Designing a minibinder against the regulatory protein RecX

Target sequence: MSQALEKLRQYCAYQERCHSEVKYRALELGMRGNEVEEAIAALIADNFLNEERFAKAYAGGKFRMKQWGRKKIQASLKMKQVSAYCIKKGLAEIDEDDYLQVVQQQAEKKYQSLKGEIPMKRKYKTMQYLLQRGFEQELISEALEQIANNSDFK

Starting binder sequence: EPDLLSGNWTPEEANELRQEFRREIPSGLLLSFVAREMRRAREQGVPLERFRRAVEEFLASDAAAQ

All structures and binding outcomes here are predictions from modeled target–binder complexes, not measurements.

What happens when the starting binder, our baseline, receives L29P+P47S+R50E? Prediction: these substitutions weaken binding greatly, and no reliable complex emerges. In the baseline, binder Leu29 rests against the target's Tyr124, Met127 and Leu131, Arg50 meets target Phe153, and Pro47 has no steady partner. Proline may disturb helix 3 at position 29, although the other changes could contribute.

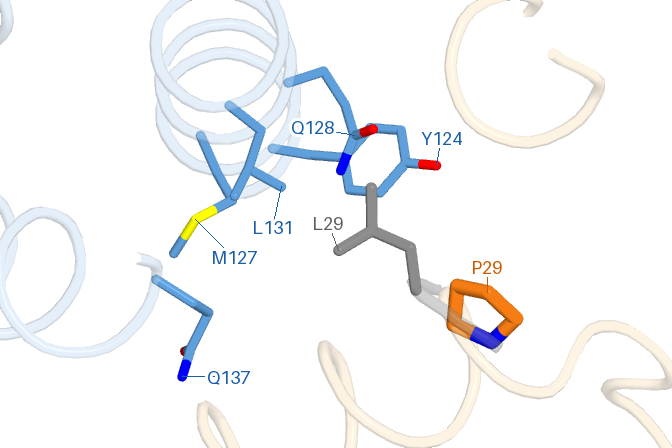
L29P near target Tyr124, Met127 and Leu131, with the old side chain gray, the new one orange and target residues blue. Only one of the repeated predictions is pictured each time, with dashes for its possible hydrogen bonds; the text follows the consensus of the predictions, so the two can differ.

How does L29I+F58H+S61A fare? Prediction: binding is much weaker, with no dependable placement of the binder. Binder Phe58, on helix 4, normally lies against the target's Met120, Lys121 and Tyr124, with Ser61 also touching Lys121. The smaller, more polar histidine may cover this surface poorly, while isoleucine reshapes the contact at position 29.

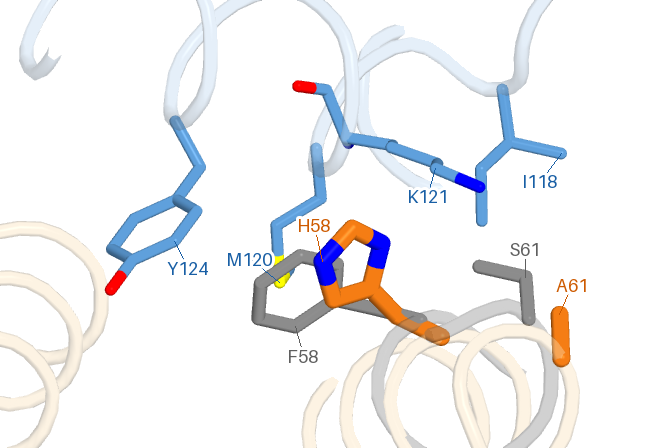
F58H and S61A overlaid on the baseline pose, near target Met120, Lys121 and Tyr124.

What does R36K do? Prediction: binding is essentially unchanged, so the baseline stays. On helix 3, lysine keeps arginine's positive charge and its hydrogen bond to target Ser141, which probably explains the tolerance.

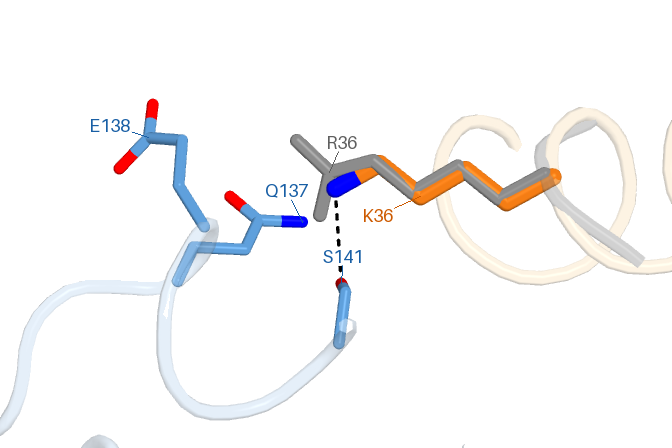
R36K beside target Gln137, Glu138 and Ser141.

What about F51M+F58V+S61E? Prediction: the combination sharply weakens binding and leaves the pose uncertain. Two aromatic rings leave helix 4: Phe51, which meets target Phe153, and Phe58. Valine probably cannot fill the latter's space, and any attraction between the new Glu61 and target Lys121 is evidently insufficient.

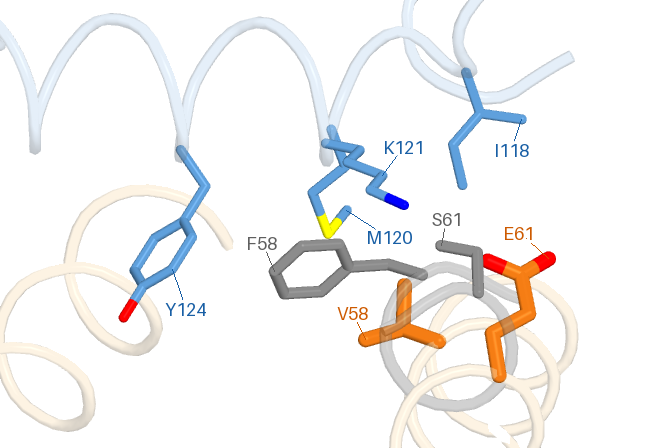
F58V and S61E overlaid on the baseline pose, near target Met120, Lys121 and Tyr124.

Where does P2I+L29E+E57A take us? Prediction: it weakens binding. Binder Glu29 hydrogen-bonds to target Gln128 but gives up leucine's contacts with Tyr124, Met127 and Leu131. Ala57 only grazes target Ile118, where glutamate made fuller contact, and position 2 stays off the interface. The new polar bond seems a poor exchange for the lost nonpolar packing.

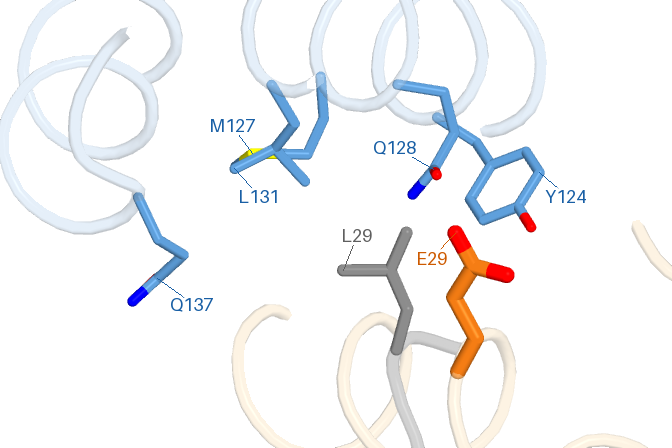
L29E among target Tyr124, Met127, Gln128 and Leu131.

What is the effect of R50Q? Prediction: binding holds about level, and the baseline stands. Arginine on helix 4 lies against target Phe153, whereas glutamine merely brushes Phe153 and Lys154. This arginine contact therefore appears to contribute little.

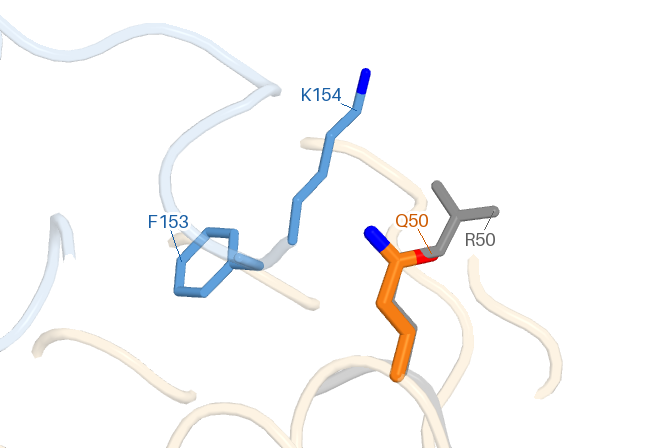
R50Q beside target Phe153 and Lys154.

And Q44H? Prediction: there is no appreciable change in binding, and the substitution is not kept. This helix 3 position trades a hydrogen bond to target Asn149 for one to Asn150, apparently an even exchange.

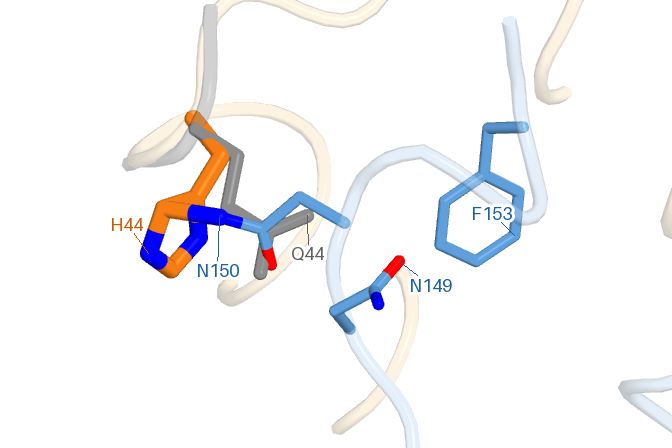
Q44H near target Asn149, Asn150 and Phe153.

What follows from L30M+E37D+F58Q? Prediction: a large loss of binding, without a credible complex. Binder Leu30 ordinarily touches target Tyr124, and Glu37 forms a salt bridge with target Lys123 that the shorter aspartate might not reach. Replacing the Phe58 ring with a polar amide is another plausible cause.

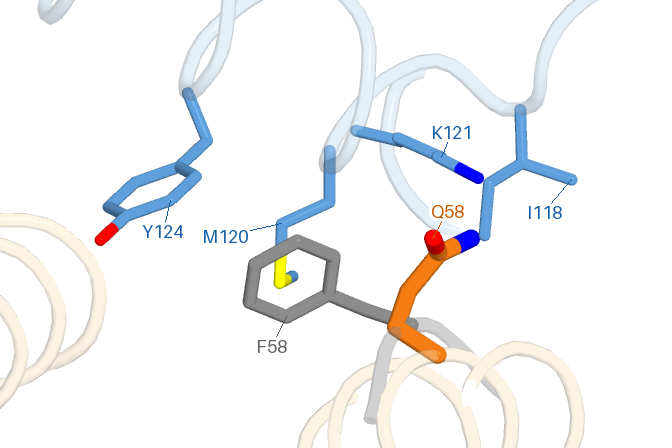
F58Q overlaid on the baseline pose, near target Met120, Lys121 and Tyr124.

How does the binder respond to F33Y+R50I+E57W? Prediction: binding weakens severely, and no pose is convincing. Binder Phe33, on helix 3, nestles among the target's Met120, Lys123, Tyr124 and Met127, where an added hydroxyl may lack room. Bulky tryptophan near target Ile118, or isoleucine near Phe153, could also interfere.

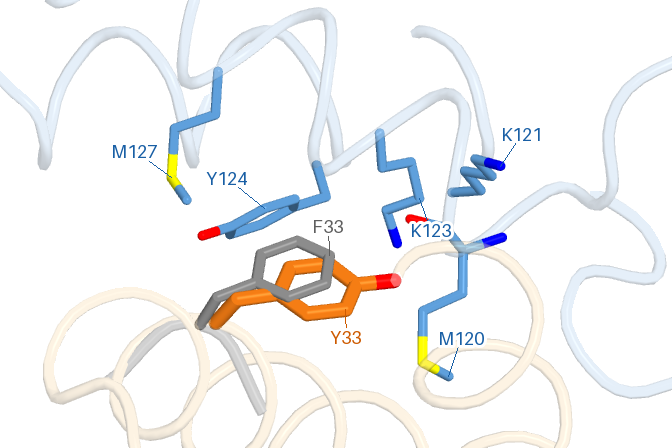
F33Y overlaid on the baseline pose, among target Met120, Lys123, Tyr124 and Met127.

What does A54L bring? Prediction: it strengthens binding and becomes the baseline. Alanine on helix 4 scarcely reaches the target's Met120 and Phe153, but leucine settles against Phe153. Binder Arg40 and Gln44 now meet that ring too, and Arg50 hydrogen-bonds to its backbone. The larger nonpolar side chain probably fills a gap and helps seat the target's tail.

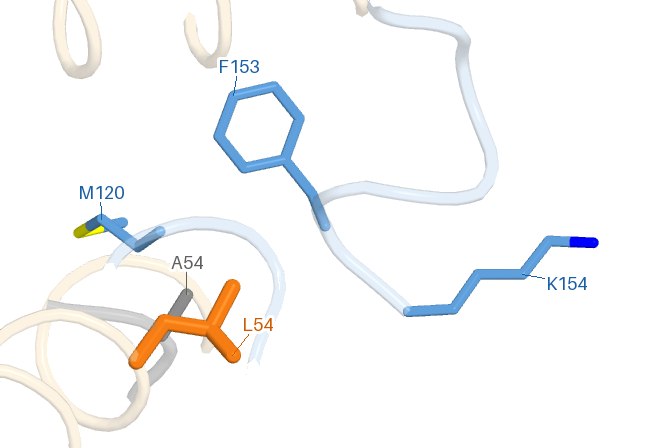
A54L beside target Met120, Phe153 and Lys154.

With Leu54 in place, what comes of S32A+F33P+V34Y? Prediction: binding is far weaker, and the binder finds no reliable position. Alanine cannot make Ser32's hydrogen bond to target Gln137, while proline removes the Phe33 ring and may kink helix 3. Tyrosine also adds bulk at position 34, which has no steady target contact in the baseline.

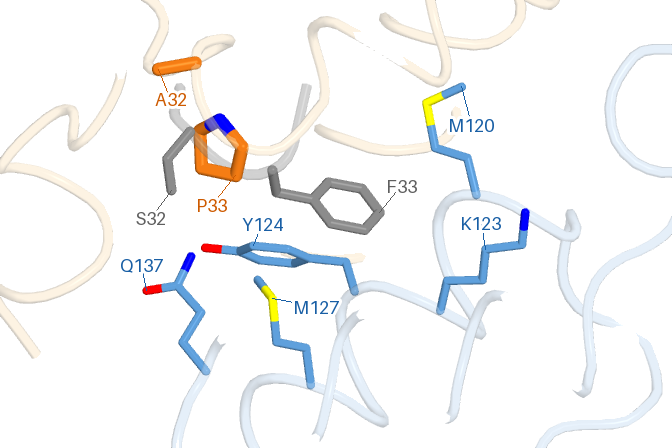
F33P and S32A overlaid on the baseline pose, near target Tyr124, Met127 and Gln137.

What does L54I change? Prediction: binding remains about the same, so Leu54 stays. Isoleucine keeps the contact with target Phe153 and adds Met120, while binder Glu57 loses its contact with target Ile118. Nonpolar bulk seems to matter more here than exact branching.

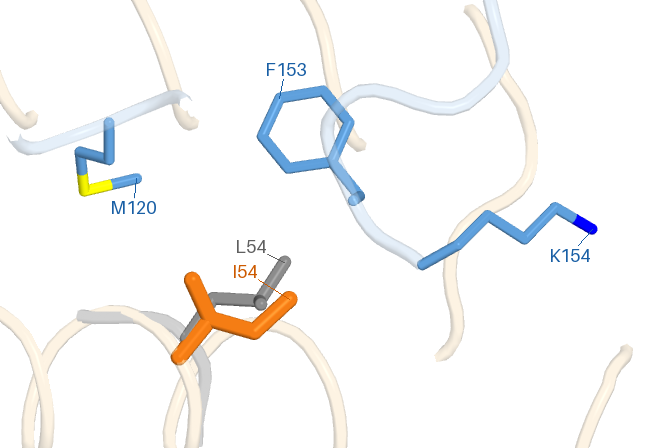
L54I beside target Met120 and Phe153.

What happens with S27D+L30M+A65D? Prediction: together they strengthen binding, and all three enter the baseline. In a binder loop, Asp27 hydrogen-bonds to target Tyr124, which serine hardly reached, and Met30 preserves leucine's contact with the same ring. At the end of helix 4, Asp65 forms salt bridges with target Lys121 and Lys125, where alanine had no steady partner. The new polar pairings offer a likely explanation, though none is tested alone.

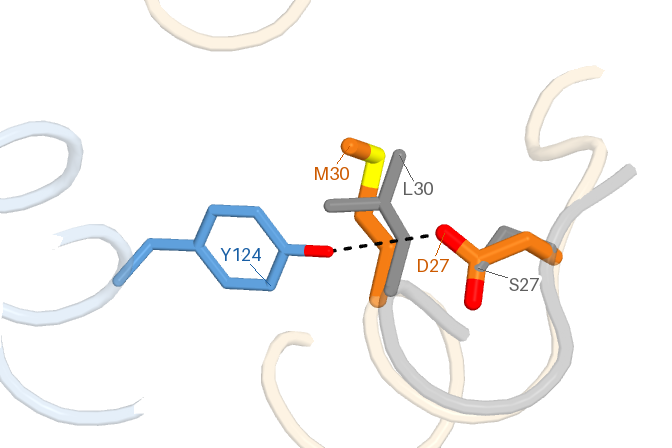
L30M and S27D around target Tyr124.

How does N15D+E37L+D62M compare? Prediction: binding strengthens, and this design becomes the baseline. Binder position 37 gives up its salt bridge with target Lys123, and leucine instead contacts Met120 and Phe153. Met62 lies against target Lys121 and Tyr124, which aspartate only skimmed. Binder Arg40 gains a hydrogen bond to target Asn149, while Asp15 stays off the interface. Added nonpolar packing plausibly outweighs the lost charge pair.

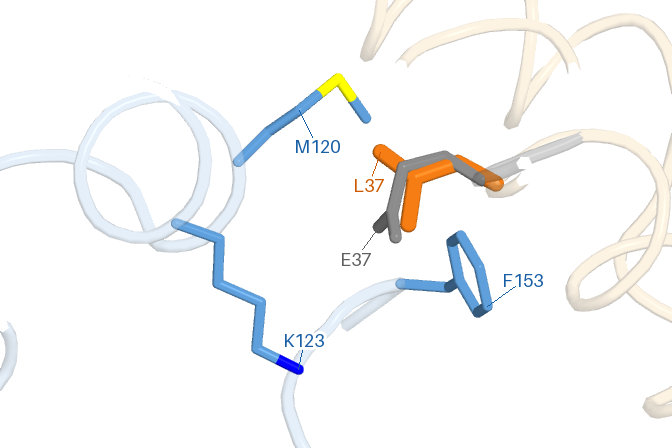
E37L near target Met120, Lys123 and Phe153.

What do we get from S32A+R36I+S61M? Prediction: binding weakens markedly, with no trustworthy pose. In this baseline, binder Arg36 forms salt bridges with target Glu138 and Glu145, while Ser32 and Ser61 hydrogen-bond to target Gln137 and Lys121, respectively. Nonpolar side chains cannot supply these pairings, which may explain the loss.

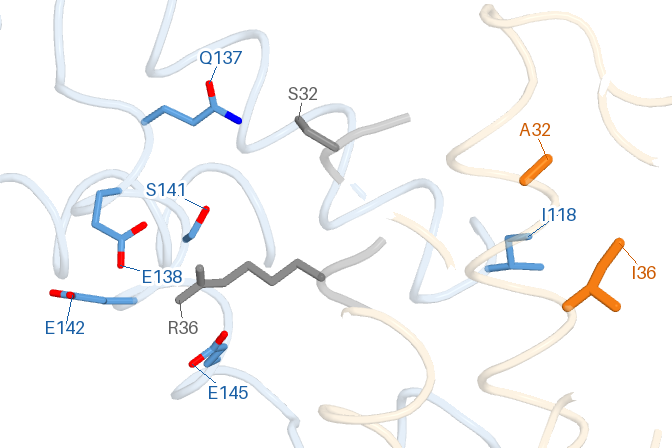
R36I and S32A overlaid on the baseline pose, near target Gln137, Glu138, Ser141 and Glu145.

Where does L29F+R40N+D65E land? Prediction: it weakens binding. Binder Phe29 touches more of the target, adding Met127 and Gln128, but the hydrogen bonds from binder Asp27 and Ser32 disappear. Asn40 hydrogen-bonds to target Glu145 yet loses arginine's links to Asn149, Asp152 and Phe153. Glu65 keeps its lysine partners but approaches the like-charged target Glu117. Any of these costs could outweigh the larger ring's reach.

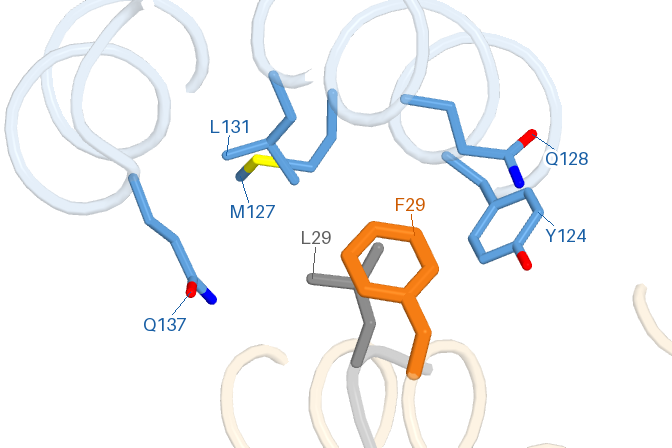
L29F among target Tyr124, Met127, Gln128 and Leu131.

What is the result of M30A+L48V+V55L? Prediction: binding becomes much weaker. Binder Ala30 still touches target Tyr124, Leu55 makes only glancing contact with target Met120 where valine sat snugly, and position 48 has no steady partner either way. These modest contact changes do not explain so large a drop.

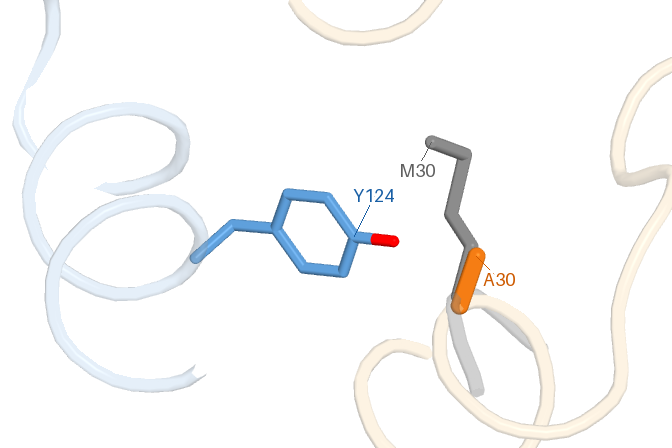
M30A beside target Tyr124.

What does L29K+L37E+M62D do? Prediction: the set greatly weakens binding and yields no dependable complex. It restores the original acids at binder positions 37 and 62 and puts a charge where Leu29 meets target Tyr124 and Leu131. Losing nonpolar cover at all three sites is the likely reason.

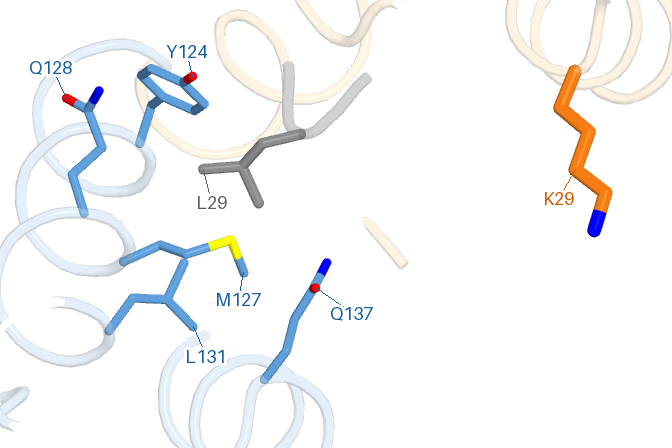
L29K overlaid on the baseline pose, near target Tyr124, Met127 and Leu131.

And how does R36M+E57F+F58Y fare? Prediction: binding falls steeply, and the pose is unresolved. Methionine cannot form binder Arg36's salt bridges with target Glu138 and Glu145. Position 57 gains a ring near target Ile118, and position 58 a hydroxyl that may fit poorly beside target Met120 and Tyr124. Their separate effects remain unknown.

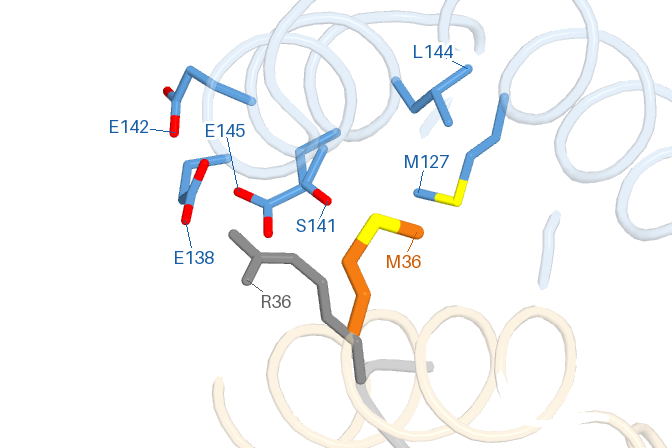
R36M near target Glu138, Ser141 and Glu145.

The best design overall carries N15D+S27D+L30M+E37L+A54L+D62M+A65D. It is predicted to bind far more strongly than the starting binder, with a confidently modeled interface.

Final binder sequence: EPDLLSGNWTPEEADELRQEFRREIPDGLMLSFVARLMRRAREQGVPLERFRRLVEEFLASMAADQ

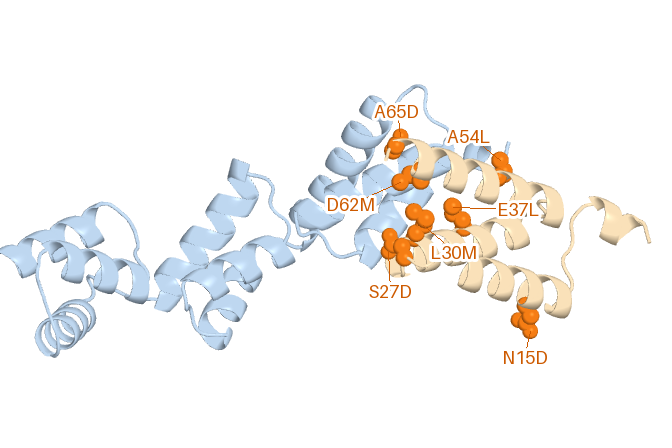
The final complex, with the target pale blue, the binder pale orange and side chains that differ from the start as orange spheres.

So what does RecX want from a binder? The predictions favor nonpolar side chains on helices 3 and 4 covering the target's Met120, Tyr124, Met127, Leu131 and Phe153. The binder supplies Leu29, Met30, Phe33, Leu37, Phe51, Val55, Phe58 and Met62, with leucine or isoleucine at 54, the only position where a lone substitution strengthens predicted binding.

Around that core, they favor matched polar groups: binder Asp27 for target Tyr124, Ser32 for Gln137, a positive charge at 36 near Glu138 and Glu145, Arg40 for Asn149 and Asp152, Ser61 for Lys121, and Asp65 for Lys121 and Lys125. Binder positions 44 and 50 tolerate the polar swaps tried alone.

The predictions argue against proline in helix 3, charge at position 29, replacing Phe33 or Phe58, and making position 36 nonpolar. Because those changes all come in combinations, they are cautions rather than isolated causes.